Substitutions in a minibinder against a Psychromonas PilZ domain-containing protein

The binder covers a surface formed by the target's N-terminal loop, its C-terminal helical region and short neighbouring loops. The target is a PilZ domain-containing protein from Psychromonas, and the binder is a 71-residue miniprotein that lays its third helix along this surface. All structures and statements about binding come from prediction, not measurement.

Target sequence: MKDKREFPPIHPIGYCILSREGATDLETWQSNILEITAQGASIQCPDNWPGIQNDNVRMTLILEGEDIELKLSGIIMHQQPGVLGINFLSLNLDSAAHLQRVIELDIAKKIKNNESINA

Starting binder sequence: SSSKKIINKEEQKKLAEEVLEELKKLDPEYVEVFKKNLENVPEDVAEEEFKEFLEQTKRLFELYEKYKKLQ

In silico complex, binder last:
């Protein structure tokens, strides 16, 4: 039984601006994006990050020279040394469409690469 | 036009039903991922923007099925 029901993860060049959901101040943390899927992202754990598993967060993913900006809410699923794993919770429609476009472009690149390798 | 129809979650589900049936024909295992993503869409959205999102989703599934055949 295969439990894999996801598009392949993508590894964009970019960073994440993270804030805690419900916080009254405007404190943010910033770190590099490691991986994005249709359901979530992993990022480098920012310096002095105070959150823990199950915290709700808001995140802005800024990709490739800030031409693509994804605004998402999410929940911290796990913290490993240096890594935060976040599942997306709420997307506005524009962000959902942008996320799908980013994934589409990555899949198209993978298809083109397979054709060029000509296995 | 300056006037856009806004639809709610019930209307979103109705519009998505046809797309969900098409996606089941392409890849029934990934339909559940799409259903979860639909739950994350806000309650009130412009109908035309939601329809464009649904068409984009169909193209994404079709592209992914092509990719899987190359693996």
């Amino acid at each position: 039984m295969k439990d894999k029901r996801e598009f392949p993860p993508i590894h964009p060049i970019g960073y994440c601006i993270l804030s805690r959901e419900g916080a009254t101040d405007l404190e943010t943390w910033q770190s590099n994006i490691l991986e994005i899927t249709a359901q979530g992202a992993s990022i480098q754990c920012p310096d002095n990050w105070p959150g823990i598993q199950n915290d709700n967060v808001r995140m802005t993913l800024i990709l490739e020279g800030e031409d693509i900006e994804l605004k998402l809410s999410g929940i911290i699923m796990h913290q490993q040394p240096g890594v935060l794993g976040i599942n997306f919770l709420s997307l506005n429609l524009d962000s959902a469409a942008h996320l799908q476009r980013v994934i589409e472009l990555d899949i198209a690149k993978k298809i083109k690469n397979n054709e060029s390798i000509n296995a | 036009s300056s006037s856009k129809k806004i639809i709610n979650k019930e209307e979103q589900k109705k519009l998505a039903e046809e797309v969900l049936e098409e996606l089941k024909k392409l890849d029934p295992e990934y339909v559940e991922v799409f259903k979860k993503n639909l739950e994350n869409v806000p309650e009130d959205v412009a109908e035309e923007e939601f329809k464009e999102f649904l068409e984009q989703t169909k193209r994404l599934f079709e592209l992914y099925e092509k990719y899987k055949k190359l693996q």

Each step modifies the reference, the best design so far. Substituted residues belong to the binder, and the residues they contact belong to the target.

Step 1. Leucine replaces Phe53, which rests on target Leu93, Ala96, Ala97 and Gln100, and glutamate replaces Leu63, which lies against Glu104, Ile107, Ala108 and Ile111. Predicted affinity declines steeply from the reference, and the binder cannot be placed reliably. Leucine may cover less surface than the ring, and glutamate would bring negative charge to a largely nonpolar patch beside Glu104.

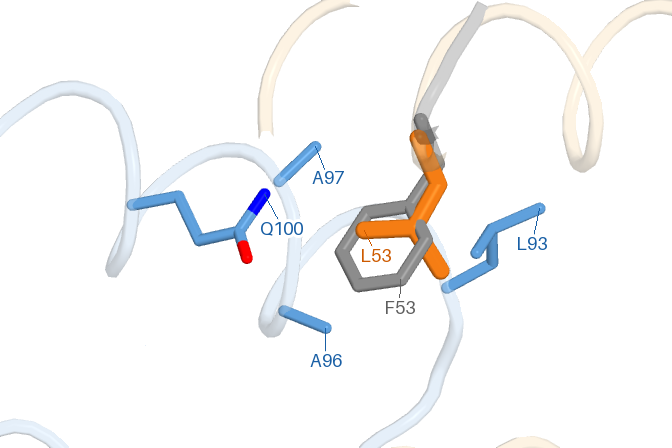
Leucine in place of Phe53, overlaid on the reference pose near Leu93, Ala96, Ala97 and Gln100, with the old side chain gray, the new one orange and target residues blue. In every panel, a dashed line is a polar contact in that particular model; the discussion ignores those that don't recur across predictions.

Step 2. The binder takes aspartate in place of Asn37, methionine in place of Leu60, and lysine in place of both Tyr64 and Leu70. Asn37 grazes target Ala38; Leu60 contacts Phe7, Gln100, Ile103 and Glu104; Tyr64 covers Phe7, Pro8 and Ile107 and hydrogen-bonds to the Glu6 backbone; Leu70 meets Ile111 and Asn114. Predicted binding drops sharply, with no dependable pose. The lysines plausibly suit these largely nonpolar sites poorly.

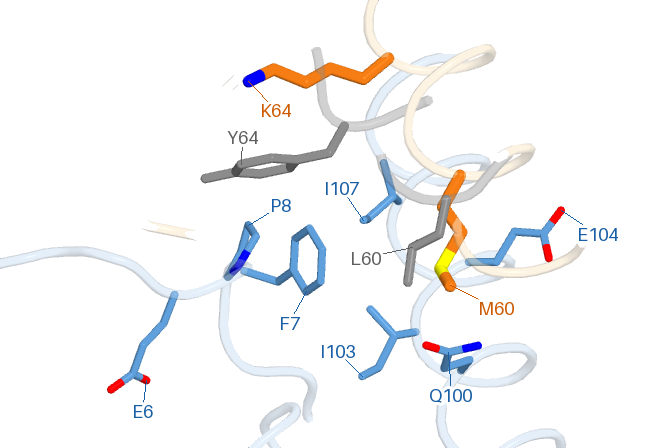
Methionine in place of Leu60 and lysine in place of Tyr64, overlaid on the reference pose near target Phe7, Pro8, Ile103 and Ile107.

Step 3. Isoleucine replaces Thr57, a hydrogen-bond partner of target Gln100, and alanine replaces Tyr67, which spans Pro8, Ile107, Lys110 and Ile111. The prediction is of greatly weakened binding, and the placement is uncertain. Isoleucine lacks the hydroxyl and alanine the ring, so either loss could be responsible.

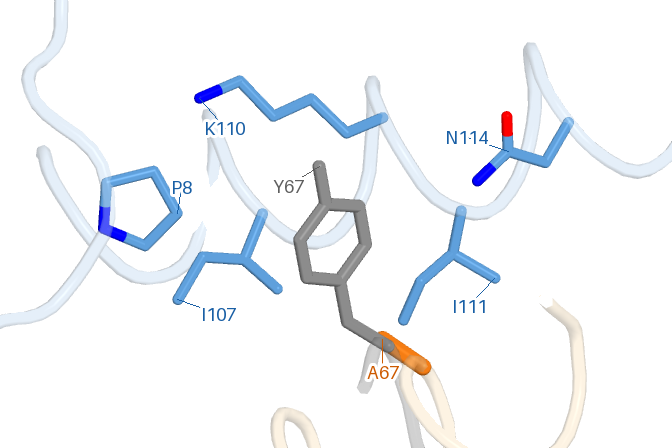
Alanine in place of Tyr67, overlaid on the reference pose near target Pro8, Ile107, Lys110 and Ile111.

Step 4. Histidine replaces Gln56, which hydrogen-bonds to target Gln100 and the Ala97 backbone. Valine and leucine replace Tyr64 and Tyr67, which both touch Pro8 and Ile107. In the model, the set severely impairs binding and leaves the pose unresolved. Smaller aliphatic side chains may be unable to bridge the target's loop and helix as the tyrosines do.

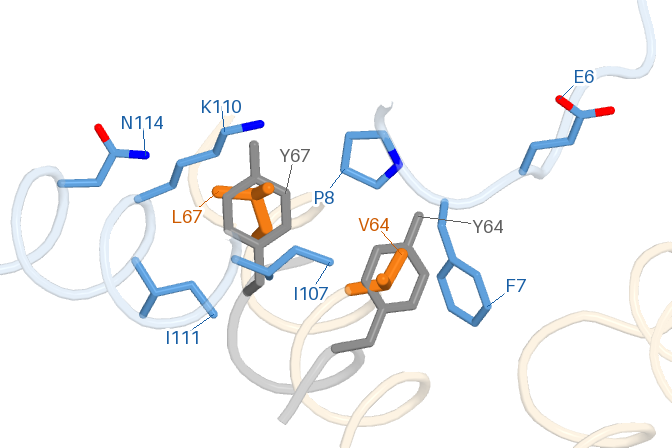
Valine in place of Tyr64 and leucine in place of Tyr67, with target Phe7, Pro8, Ile107 and Ile111.

Step 5. Glutamate replaces Leu60, between target Phe7 and Ile103, and leucine replaces Gln71, which only brushes Asn114. This leaves a far weaker predicted binder with no settled position. The likelier cause is a carboxylate in a hydrophobic site next to Glu104.

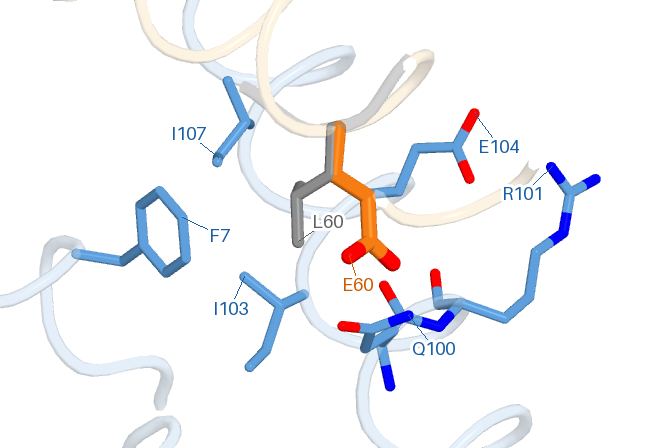
Glutamate in place of Leu60, overlaid on the reference pose near target Phe7, Ile103 and Glu104.

Step 6. Lysine replaces Gln56, the partner of target Ala97 and Gln100, and phenylalanine replaces Leu63, beside Ile107 and Ala108. Computed affinity falls far below the reference, and no trustworthy complex emerges. The ring may be too bulky for this part of the target helix, although lysine could also contribute.

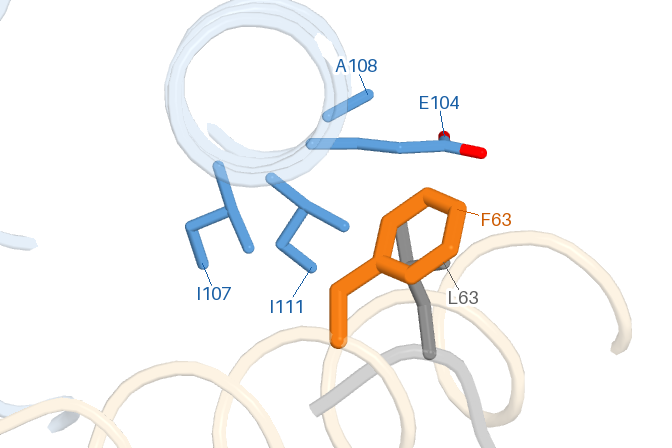
Phenylalanine in place of Leu63, with target Glu104, Ile107, Ala108 and Ile111.

Step 7. Aspartate replaces Asn40, which hydrogen-bonds to the backbone of target Leu89; alanine replaces Glu49, which skims Leu93; and valine replaces Leu63, which reaches from Glu104 to Ile111. Modelled binding drops steeply, and the binder's location is unclear. Without a reliable structure, the loss cannot be traced to any one substitution.

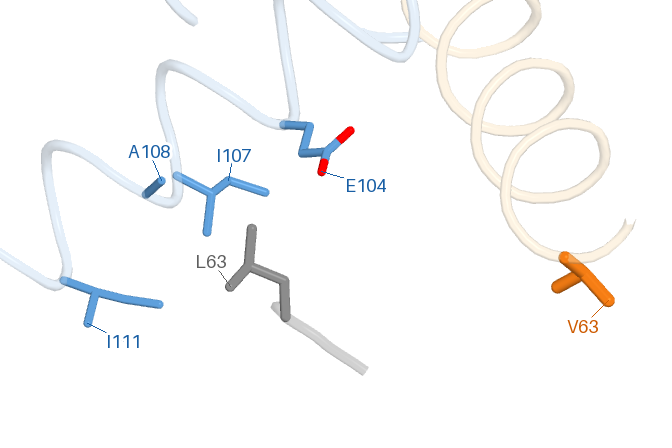
Valine in place of Leu63, overlaid on the reference pose near target Glu104, Ile107, Ala108 and Ile111.

Step 8. Methionine replaces Glu49, at the edge of target Leu93, and threonine replaces Leu60, against Phe7 and Ile103. Binding is predicted to be much weakened, again without a credible pose. Threonine may underfill the site. Three replacements for Leu60 have now accompanied large losses, which suggests a need for leucine's shape, though none is tested alone.

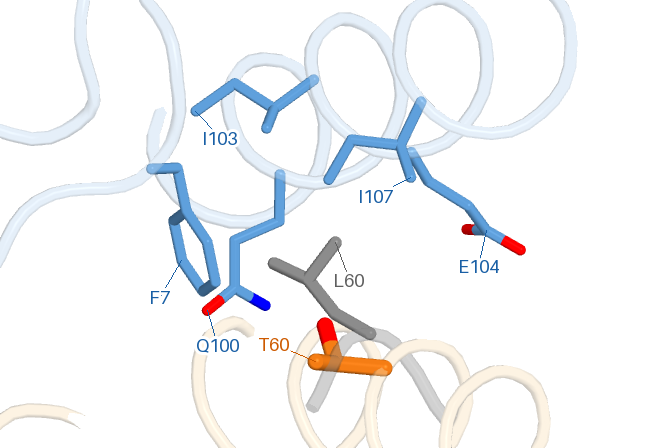
Threonine in place of Leu60, overlaid on the reference pose near target Phe7, Gln100 and Ile103.

Step 9. Tryptophan replaces both Asn40 and Tyr64, serine replaces Gln56, and glutamate replaces Tyr67. The old residues hydrogen-bond to target Leu89, Glu6, Ala97 and Gln100, and the tyrosines share Pro8 and Ile107. The combination is expected to impair binding heavily and gives no reliable arrangement. Tryptophan may crowd the N-terminal loop, and glutamate seems a poor cover for Ile107 and Ile111.

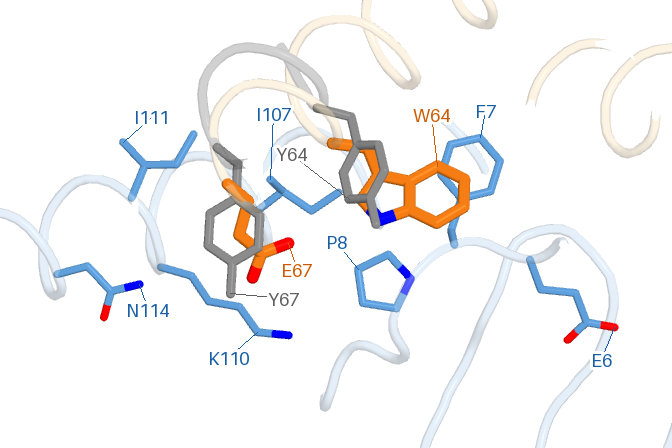
Tryptophan in place of Tyr64 and glutamate in place of Tyr67, with target Phe7, Pro8, Ile107 and Ile111.

Step 10. Arginine replaces Phe61, which contacts target Phe7, and methionine replaces Lys66, which leans on Ile111. The result is a much weaker predicted binder whose orientation is undetermined. Arginine probably disturbs the nonpolar cluster around Phe7, but its effect is not isolated.

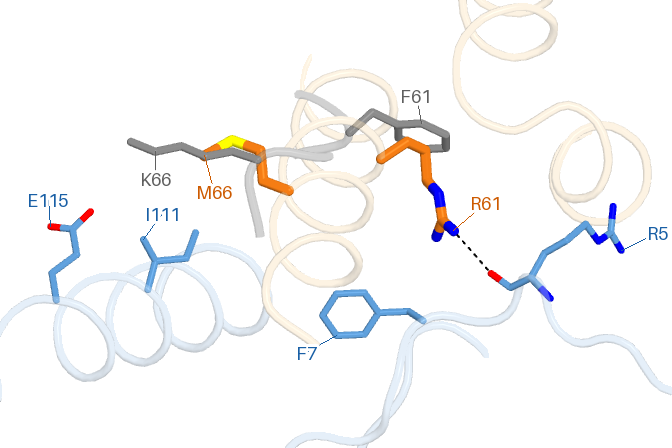
Arginine in place of Phe61 and methionine in place of Lys66, with target Arg5, Phe7, Ile111 and Glu115.

Step 11. Arginine replaces Tyr30, which touches target Phe7, and alanine replaces Val41, in faint contact with Leu91 and Leu93. Predicted affinity improves, and this variant becomes the reference. Arg30 keeps the Phe7 contact, adds Arg5 and hydrogen-bonds to the Glu6 backbone, while Ala41 just reaches Leu91. A long hydrogen-bond donor plausibly suits the exposed loop backbone, although the two substitutions share the credit.

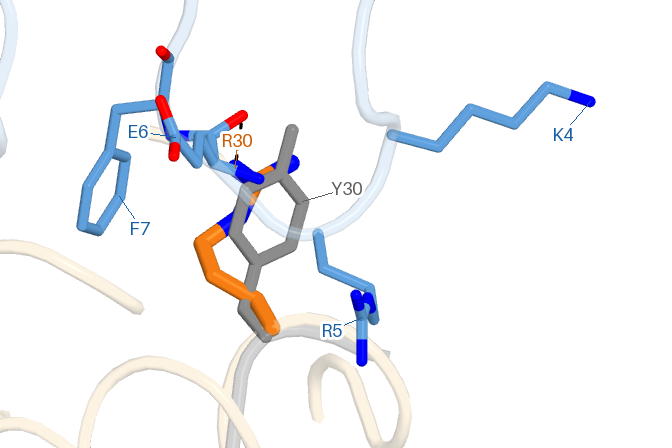
Arginine in place of Tyr30, with target Lys4, Arg5, Glu6 and Phe7.

Step 12. Tryptophan replaces Val45, valine replaces Tyr64, and methionine replaces both Gln56 and Tyr67. Val45 touches target Leu93, Gln56 bonds to Ala97 and Gln100, and the tyrosines cover Phe7, Pro8, Ile107, Lys110 and Ile111. Computed binding drops sharply, and no pose can be trusted. As in step 4, losing both rings is a plausible cause.

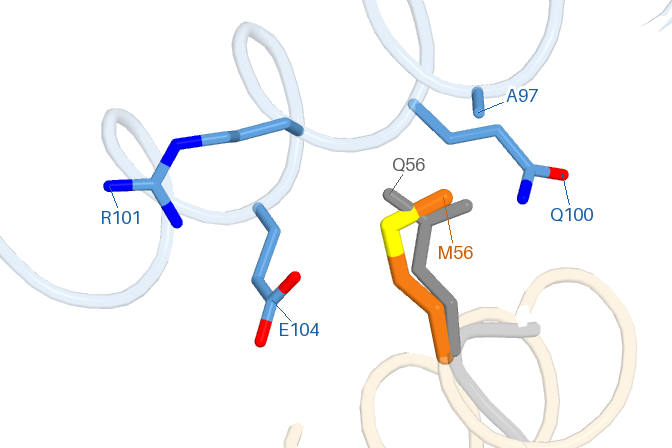
Methionine in place of Gln56, overlaid on the reference pose near target Ala97, Gln100, Arg101 and Glu104.

Step 13. Aspartate replaces both Glu43, which has no lasting target contact, and Gln56, the partner of Ala97 and Gln100. Methionine replaces Leu63, which lies along Glu104, Ile107, Ala108 and Ile111. Binding is predicted to weaken greatly. Asp43 makes no contact, and Asp56 gives up the hydrogen bonds and sits near the negative charge of Glu104. Met63 no longer reaches Ile111, and binder Tyr67 loses Ile107, though binder Arg59 gains Glu104. Charge repulsion is a likely contributor.

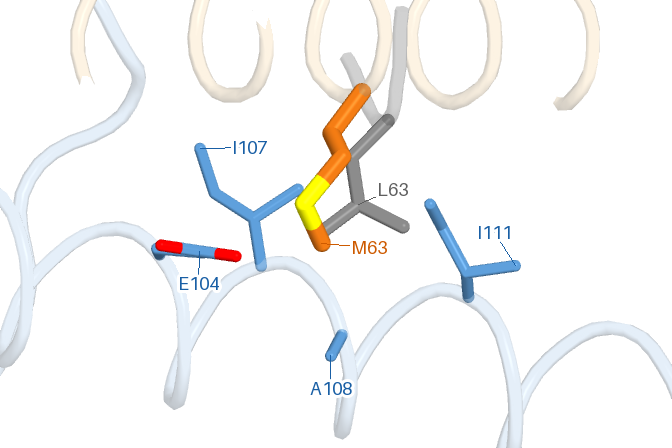
Methionine in place of Leu63, with target Glu104, Ile107, Ala108 and Ile111.

Step 14. Histidine replaces Val33, which grazes target Arg5 and Gln39; phenylalanine replaces Pro42, next to Asn92; alanine replaces Gln56, bonded to Ala97 and Gln100; and valine replaces Leu63, on the Ile107 patch. The set improves modelled binding and is carried forward. His33 rests against Arg5, and Phe42 spreads over Asn92, Leu93 and Ala96. Ala56 retains only slight contact, and Val63 keeps Glu104, Ile107 and Ala108 but not Ile111. The new rings may outweigh these losses. Valine at 63, also present in step 7, is evidently tolerated in this setting.

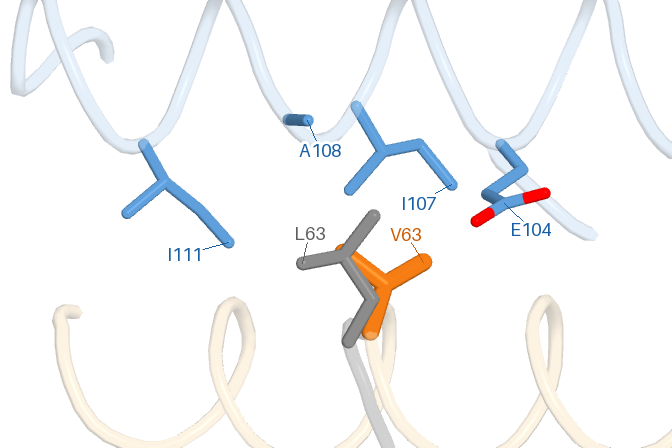
Valine in place of Leu63, with target Glu104, Ile107, Ala108 and Ile111.

Step 15. Phenylalanine replaces His33, against target Arg5; proline replaces Phe42, over Asn92, Leu93 and Ala96; and alanine replaces Glu49, at the fringe of Leu93. This leaves a far weaker predicted binder with no dependable placement. Removing the ring at 42 may uncover the Leu93 patch, though alanine at 49 also accompanies the loss in step 7.

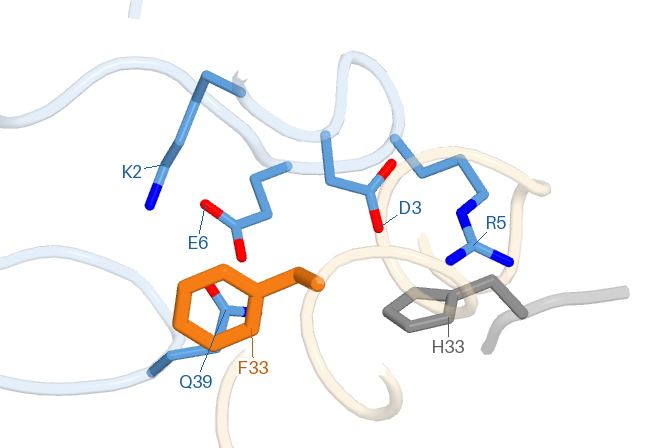
Phenylalanine in place of His33, overlaid on the reference pose near target Asp3, Arg5, Glu6 and Gln39.

Step 16. Phenylalanine again replaces His33, beside target Arg5. Aspartate replaces Asn40, by now without a persistent contact, and serine replaces Ala56, which skims Ala97 and Gln100. Predicted affinity improves, giving a new reference. Phe33 contacts Asp3, Arg5, Glu6 and Gln39, Ser56 hydrogen-bonds to Gln100, and Asp40 stays clear of the target. Binder Phe34 gains Phe7, while binder Phe50 loses Leu93 and Leu60 loses Gln100. Wider loop coverage and the serine bond may explain the gain, which suggests that Phe33 alone does not account for step 15.

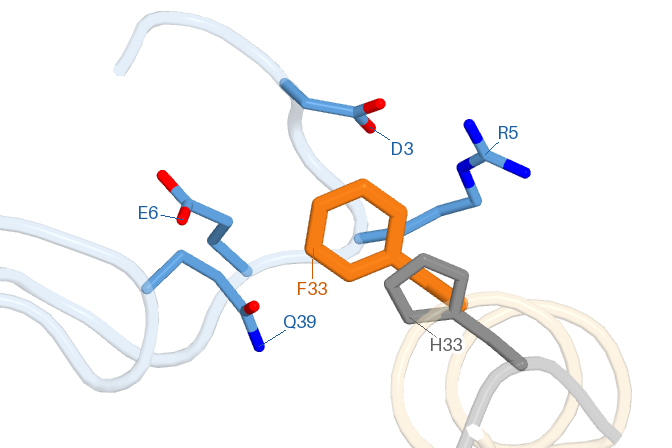
Phenylalanine in place of His33, with target Asp3, Arg5, Glu6 and Gln39.

Step 17. Methionine replaces Val45, on target Leu93, and glutamine replaces Ser56, bonded to Gln100. Predicted binding drops steeply. Met45 keeps Leu93, and Gln56 hydrogen-bonds to Ala97 and Gln100 and touches Arg101. Binder Ala41 and Phe50 gain Leu93, but Phe42 loses Asn92, Leu93 and Ala96. The longer methionine may displace that ring, at a cost the added contacts do not offset.

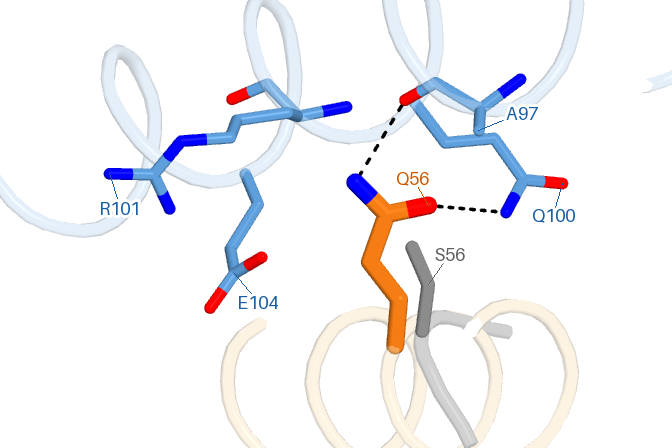
Glutamine in place of Ser56, with target Ala97, Gln100, Arg101 and Glu104.

The best design is that of step 16, with a confidently modelled interface and far stronger predicted binding than the start. It carries Arg30, Phe33, Asp40, Ala41, Phe42, Ser56 and Val63.

Final binder sequence: SSSKKIINKEEQKKLAEEVLEELKKLDPERVEFFKKNLEDAFEDVAEEEFKEFLESTKRLFEVYEKYKKLQ

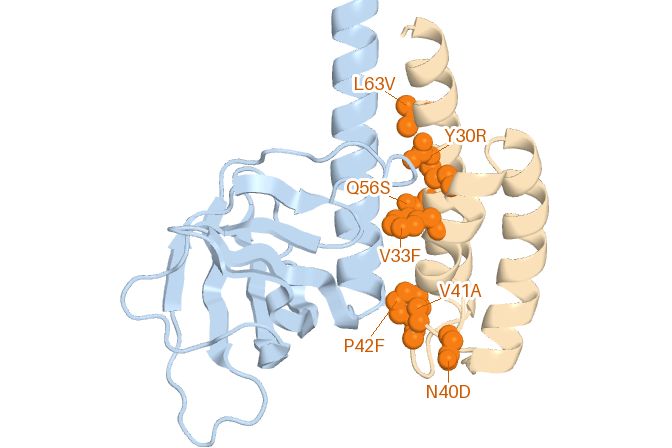
The final complex, with the target pale blue, the binder pale orange and side chains that differ from the start as orange spheres.

The predictions favor a nonpolar face on the binder's third helix: Phe53 over target Leu93, Ala96 and Ala97; Leu60 and Phe61 against Phe7; valine or leucine at 63; and Tyr64 and Tyr67 around Ile107, with Leu70 on Ile111. Hydroxyl groups at binder positions 56 and 57 suit target Gln100, and binder Arg59 and Lys66 form salt bridges with Glu104 and Glu115. At the edges, the models favor arginine at 30 for the backbone of the target's N-terminal loop, phenylalanine at 33 against that loop, and phenylalanine at 42 with a compact valine at 45 over Leu93. They disfavor acidic residues near target Glu104, charge at binder positions 60, 61, 64 and 67, and loss of the third helix's aromatic contacts. Because every step combines substitutions, each single-position preference remains an inference.